Interviewer: What is the target, and where does the binder sit?

Designer: It is a nucleotidyltransferase domain-containing protein from Eubacteriales, possibly just one domain of it. The site spans helices, strands and loops, mixing hydrophobic side chains with polar and charged ones. Every structure and binding effect here is computed, not measured.

Interviewer: The target sequence is: MEKIIEYIKQKYNPLSIILYGSYANGTNNLNSDFDALVISYDHEQFHDTSFVNDIQLDVFVYPASYFDGEFDCNNFIQIFDGKIIVDNEERGKTLQMKVLSYLQNRPQKQKQKWMQMSIGASRCLHE

The starting minibinder, 73 residues long, is: QITRTEARFLLALVDAYADLRRRGASEEELRRFFSIQRSKWNHYKGDLLLPHIEDPEAREDARAFIKFANEQR

This is the structural model for those sequences.
């Protein structure tokens, strides 16, 4: 992982690096993609699918200015449970909080139905 | 068992796809949306959740997205 983070730092001049998927929650295996959202000081929007250190990248890069305007939160909901490993100026934290708020404000009826199906312990759904 | 937040994520993807379709999103826009979300959708095995959805409208939305996602493999 350190070599992939160094690659990202060298290539994208990141303001923020937000891991998601299996590497963020520690369930990764030898076949797992490295999933991240990178907020860059200056790099244009790009989807990096390179192999680095024998790991398939699935990294989405956005310039910070992208998030200064209006944008579709649906393209960023994957970071709802992401692990922020680099975060200058709290740009990653701000985006993650916006995504969490967006998810909480969606219509309740479908959300409640889904939660009922997934209940193993009812108290977990109150949070 | 999946967490409450993971369940919210899967439902949010289904709802987002349905919303994009209602807004007249092009096939390219729909493919772009899925390319972003593909890894987590597959990781949480979203295509196996259909039998657990009770609401008829939510089931139809999920069925449509699962079909679309399977066509992108």
């Amino acid at each position: 992982m350190e070599k992939i983070i160094e690659y990202i730092k060298q290539k994208y001049n990141p303001l923020s690096i937000i891991l998601y998927g299996s590497y963020a929650n520690g369930t990764n295996n030898l076949n797992s993609d490295f999933d991240a959202l990178v907020i860059s000081y200056d790099h244009e929007q790009f989807h990096d699918t390179s192999f680095v250190n024998d790991i398939q990248l699935d990294v989405f890069v956005y310039p910070a200015s992208y998030f200064d305007g209006e944008f579709d939160c649906n393209n960023f909901i994957q970071i709802f449970d992401g692990k922020i490993i680099v975060d200058n100026e709290e740009r990653g934290k701000t985006l993650q909080m916006k995504v969490l708020s967006y998810l909480q404000n969606r219509p309740q009826k479908q959300k409640q139905k889904w939660m009922q199906m997934s209940i193993g312990a009812s108290r977990c759904l109150h949070e | 068992q999946i967490t409450r937040t993971e369940a919210r994520f899967l439902l949010a993807l289904v709802d987002a796809y349905a919303d994009l379709r209602r807004r007249g999103a092009s096939e390219e826009e729909l493919r772009r949306f899925f390319s972003i979300q593909r890894s987590k959708w597959n990781h949480y095995k979203g295509d196996l959740l259909l039998p657990h959805i009770e609401d008829p409208e939510a089931r139809e939305d999920a069925r449509a997205f699962i079909k679309f996602a399977n066509e992108q493999r």

What happens with the binder mutations F9M and I53S?

Designer: This candidate ranks lower than the start. F9, in helix 1, rests against target I77, Q78 and F80, while loop residue I53 grazes target W114. Methionine gives up the aromatic ring and serine is small and polar, but no reliable pose emerges to show which matters.

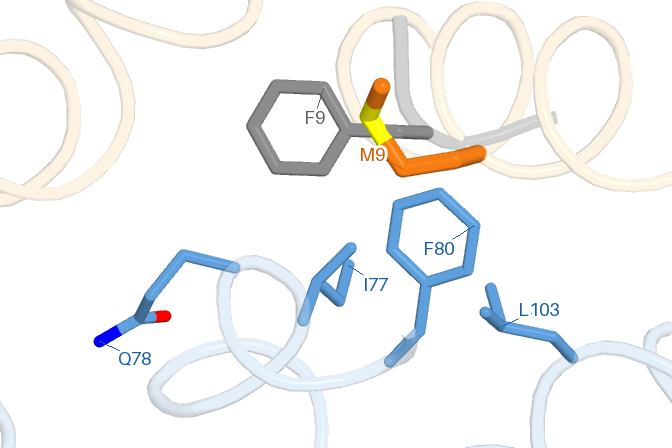
F9M beside target I77, Q78 and F80, with the old side chain gray, the new one orange and target residues blue. Each close-up shows one of several predicted models, with close polar atoms joined by dashes; a bond that most other predictions lack is treated as absent in the text.

Interviewer: And F9W with R32M?

Designer: The predicted effect is negative. Tryptophan keeps an aromatic ring but may be too bulky beside target I77 and F80. That is conjecture, since the pose is uncertain and R32, a helix 2 residue without steady target contact, also changes.

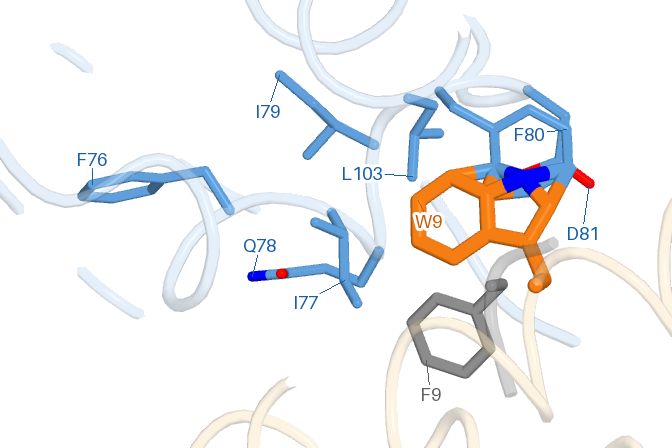
F9W among target I77, Q78, F80 and L103.

Interviewer: How about L11M and R23F?

Designer: That ranks lower. In helix 1, L11 leans on target W114 and R23 forms a salt bridge with target D72. Phenylalanine cannot pair with that charge, though without a dependable pose neither mutation can be singled out.

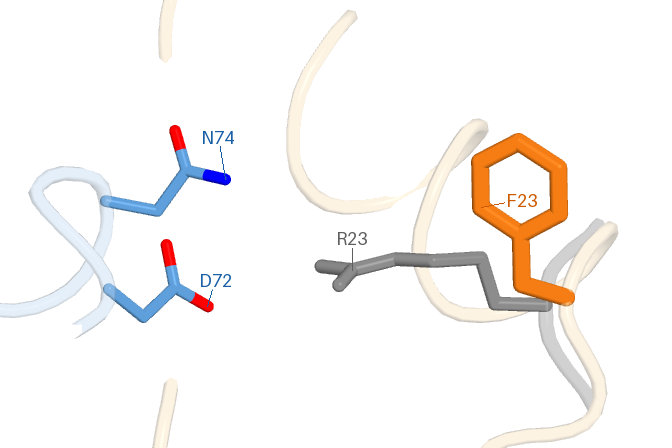
R23F near target D72 and N74, with the variant laid onto the earlier pose.

Interviewer: What do R4Q and Y44N do?

Designer: Their predicted effect is negative. R4, early in helix 1, lies against target M115, L125 and E127, and Y44 in helix 2 hydrogen-bonds to target D81. The shorter amides may not reach those partners, but their placement is unresolved.

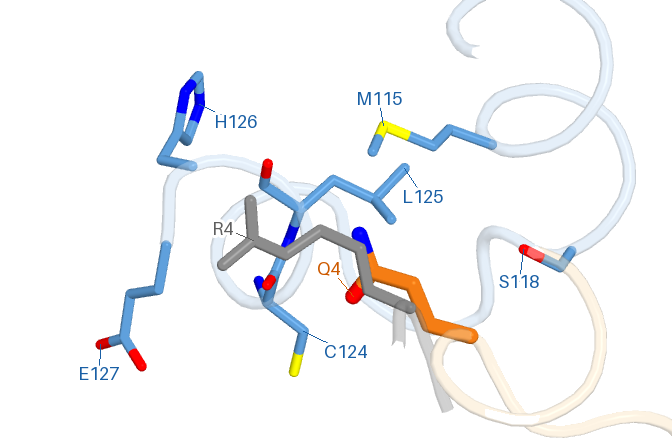
R4Q, overlaid on the earlier pose, near target M115, L125 and E127.

Interviewer: And F9I with S35Q?

Designer: The candidate ranks lower, with no trustworthy pose. Branched isoleucine may fit target I77, Q78 and F80 less well than a flat ring, while S35 in helix 2 only brushes target F60. The F9 replacements suggest a preference for phenylalanine, although each comes with a second mutation.

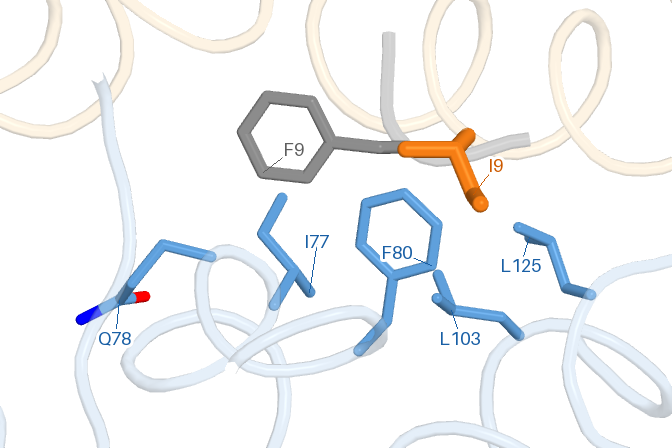
F9I beside target I77, Q78 and F80.

Interviewer: What about I36E and Q37F?

Designer: The predicted effect is negative. In helix 2, I36 contacts target F60 and N75, and Q37 hydrogen-bonds to target Q78 and the backbone of target N74. The new pose is uncertain, but placing charge beside a ring and removing the amide could both cost something.

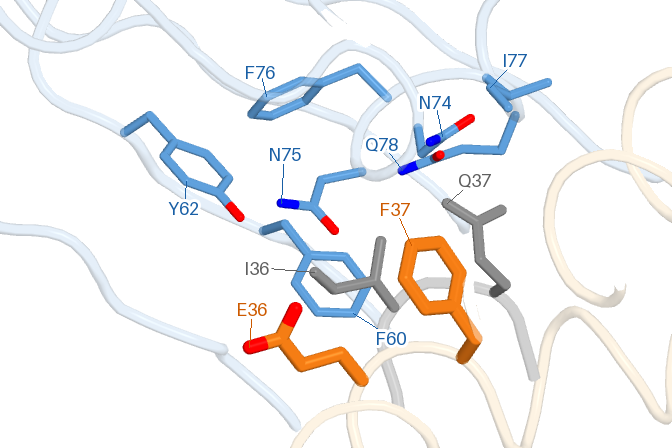
I36E and Q37F near target F60, N74, N75 and Q78.

Interviewer: How do L49K and I53F fare?

Designer: They rank lower. The original loop residues only skim the target, L49 at its M117 and I53 at its W114. The candidate cannot be placed reliably, and such faint contacts do not explain the result.

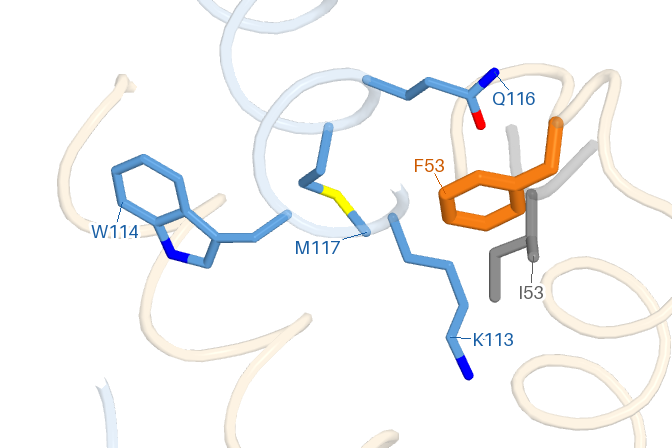
I53F near target K113, W114 and M117.

Interviewer: And L11I with L49F?

Designer: The predicted effect is about neutral, so the start remains the current lead. Isoleucine keeps leucine's hydrophobic contact with target W114, and F49 stays peripheral, brushing target M117 and A121.

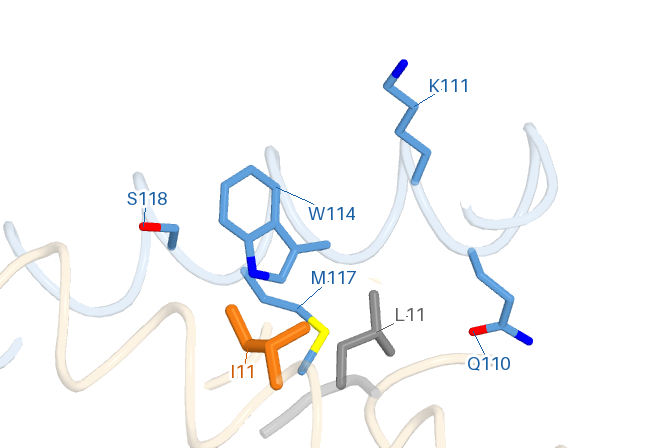
L11I beside target Q110, W114 and M117.

Interviewer: What comes of Q37N and K40A?

Designer: This candidate ranks lower. Asparagine is one carbon shorter and may miss Q37's hydrogen bonds to target N74 and Q78. Alanine removes a helix 2 lysine that lies against target Y20 and pairs with target D81. No dependable pose confirms either explanation.

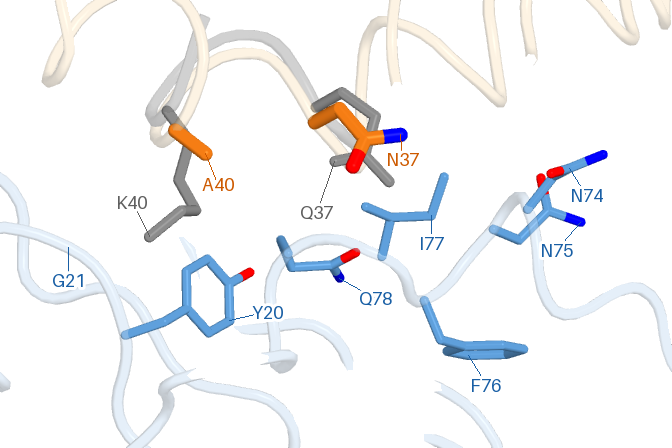
Q37N and K40A near target Y20, N74 and Q78.

Interviewer: What about S35A and I36P?

Designer: The candidate ranks far higher and becomes the current lead, carrying both mutations forward. A35 now settles against target F60, which serine scarcely reaches. P36 also contacts that ring, though it loses isoleucine's contact with target N75. Two compact nonpolar residues plausibly suit the aromatic surface, and proline may reshape helix 2, but their contributions cannot be separated. The gain comes despite R23 losing its salt bridge to target D72.

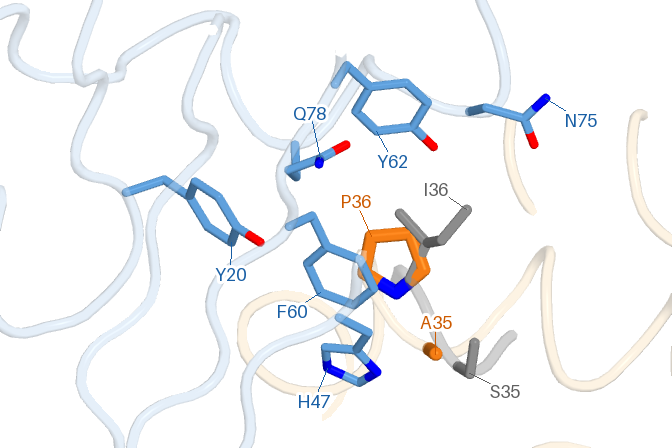
S35A and I36P beside target F60, Y62 and N75.

Interviewer: And adding E6Y and L13Y?

Designer: The predicted effect is strongly negative. In helix 1, E6 touches target F80 and sits near the like charge of target D81. Tyrosine removes that repulsion but finds no steady contact. Y13 still meets target I77, as leucine does, yet the pose shifts, perhaps to accommodate the ring. Despite salt bridges gained elsewhere, T5 leaves target F80 and R8 leaves target Q104.

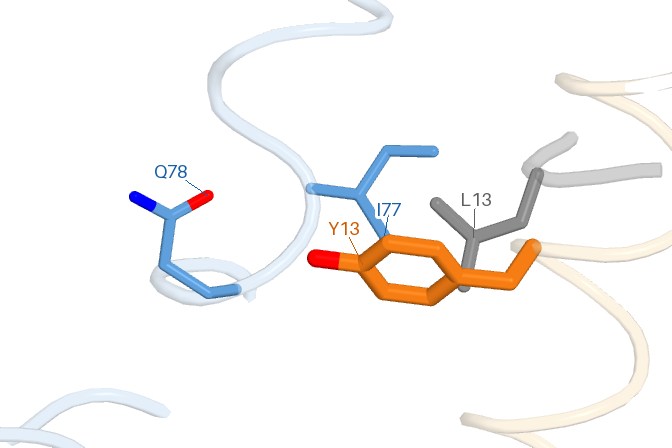
L13Y beside target I77 and Q78.

Interviewer: How about R4P with L48S?

Designer: The predicted effect is positive, and both join the current lead. Position 4 trades a salt bridge with target E127 for nonpolar contact with target L125, and proline is often comfortable at a helix's start. Loop position 48 has no steady target contact before or after.

Elsewhere, R8, F9 and A12 gain packing against target F80, Q78 and I77 respectively. E6 leaves target F80 and the like-charged D81, and R8 loses a hydrogen bond to the backbone of target Q104. Helix 1 may be better seated overall, though neither mutation is tested alone.

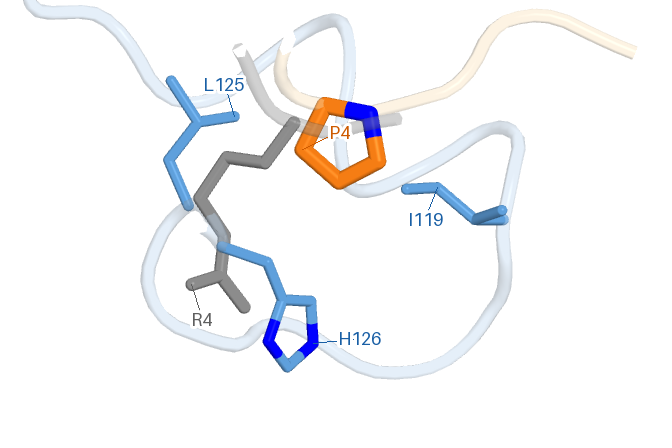
R4P near target I119, L125 and H126, with the old binder laid onto the new pose.

Interviewer: What do D15E and A18G give?

Designer: A candidate that ranks lower than the current lead. D15 rests on target Q110, whereas the longer glutamate hydrogen-bonds to it and forms a salt bridge with target R106. But the pose shifts, separating R8 from target F80 and A12 from target I77 and R106. Position 18 has no steady contact either way, though glycine may loosen helix 1.

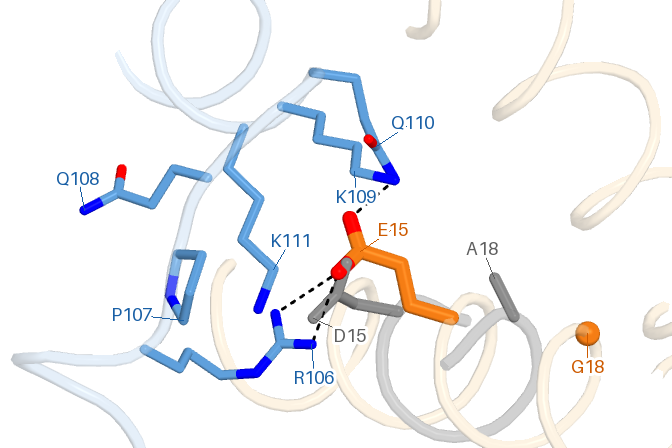
D15E and A18G with target R106, K109 and Q110.

Interviewer: And K40A with Y44R?

Designer: That ranks far lower. In the current lead, K40 lies along target Y20, G21 and Q78, hydrogen-bonds to the latter's backbone and pairs with target D81. Alanine merely grazes target Q78. Where Y44 only skims target N25 and D81, R44 takes up the D81 salt bridge and contacts target F80, and the pose shifts. Supplying the charge from elsewhere apparently cannot replace the lysine's fit.

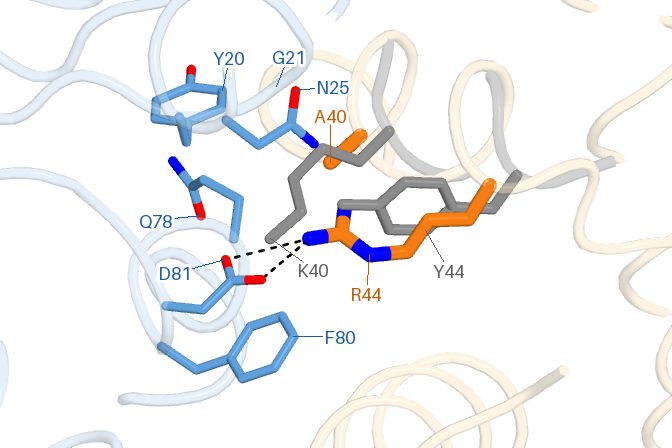
K40A and Y44R among target Y20, Q78, F80 and D81.

Interviewer: What happens with L20A and E57T?

Designer: The predicted effect is strongly negative. L20 in helix 1 lightly touches target D72 and N74, while E57 in helix 3 forms a salt bridge with target K109. Threonine lacks that charge, and alanine might weaken the binder's own packing, but there is no reliable pose to check.

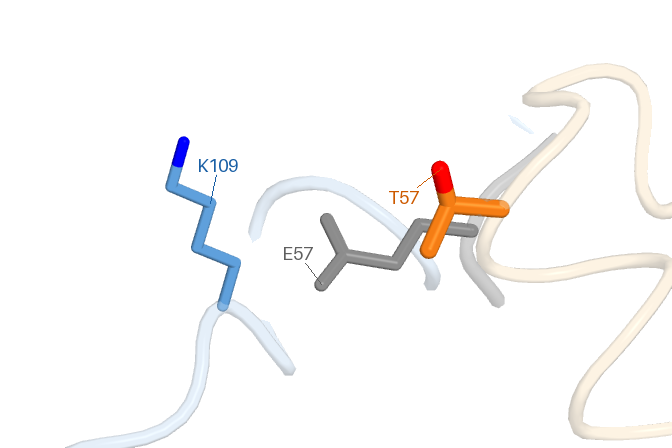
E57T beside target K109.

Interviewer: And L13F with E54P?

Designer: This pair ranks far lower and leaves the pose uncertain. L13 sits against target I77, and loop residue E54 has no steady target contact. As with L13Y, a ring may be too large here, although proline could also distort the loop.

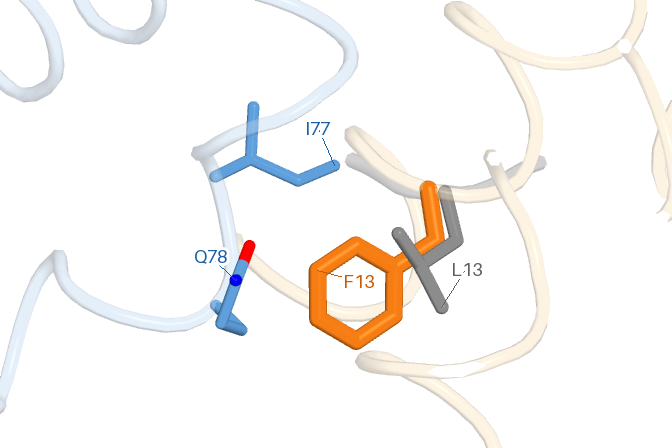
L13F beside target I77 and Q78.

Interviewer: Which design is best overall?

Designer: The one carrying R4P, S35A, I36P and L48S. It ranks far higher than the start, with a confidently predicted interface. Its sequence is: QITPTEARFLLALVDAYADLRRRGASEEELRRFFAPQRSKWNHYKGDSLLPHIEDPEAREDARAFIKFANEQR

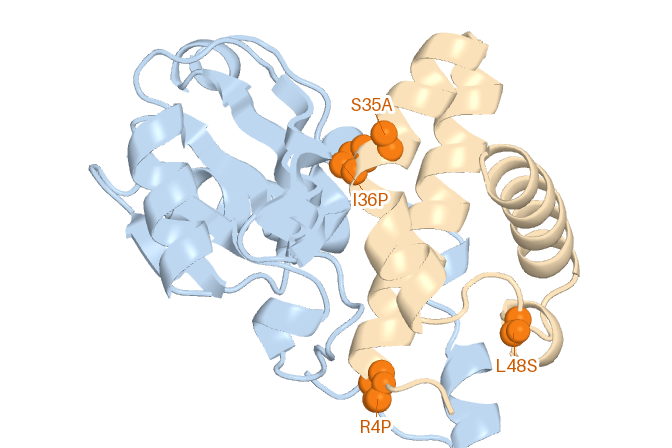
The whole final complex, with the target pale blue, the binder pale orange and side chains that differ from the start as orange spheres.

Interviewer: So what does this target want from a binder?

Designer: The predictions favor a closely fitting, largely nonpolar face on helix 1: F9, A12 and L13 around target I77, T5 and R8 against target F80, leucine or isoleucine at 11 on target W114, and P4 on target L125. On helix 2, they favor compact A35 and P36 against target F60, a glutamine at 37 hydrogen-bonding to target Q78, and a lysine at 40 reaching target D81. Acidic E57 and D61 on helix 3 complement target K109.

Because mutations come in pairs, the cautions are inferences. The predictions lean against replacing F9, putting aromatic rings at 13, shortening Q37 or K40, removing the charge at 57, and gaining a salt bridge at the expense of helix 1's packing.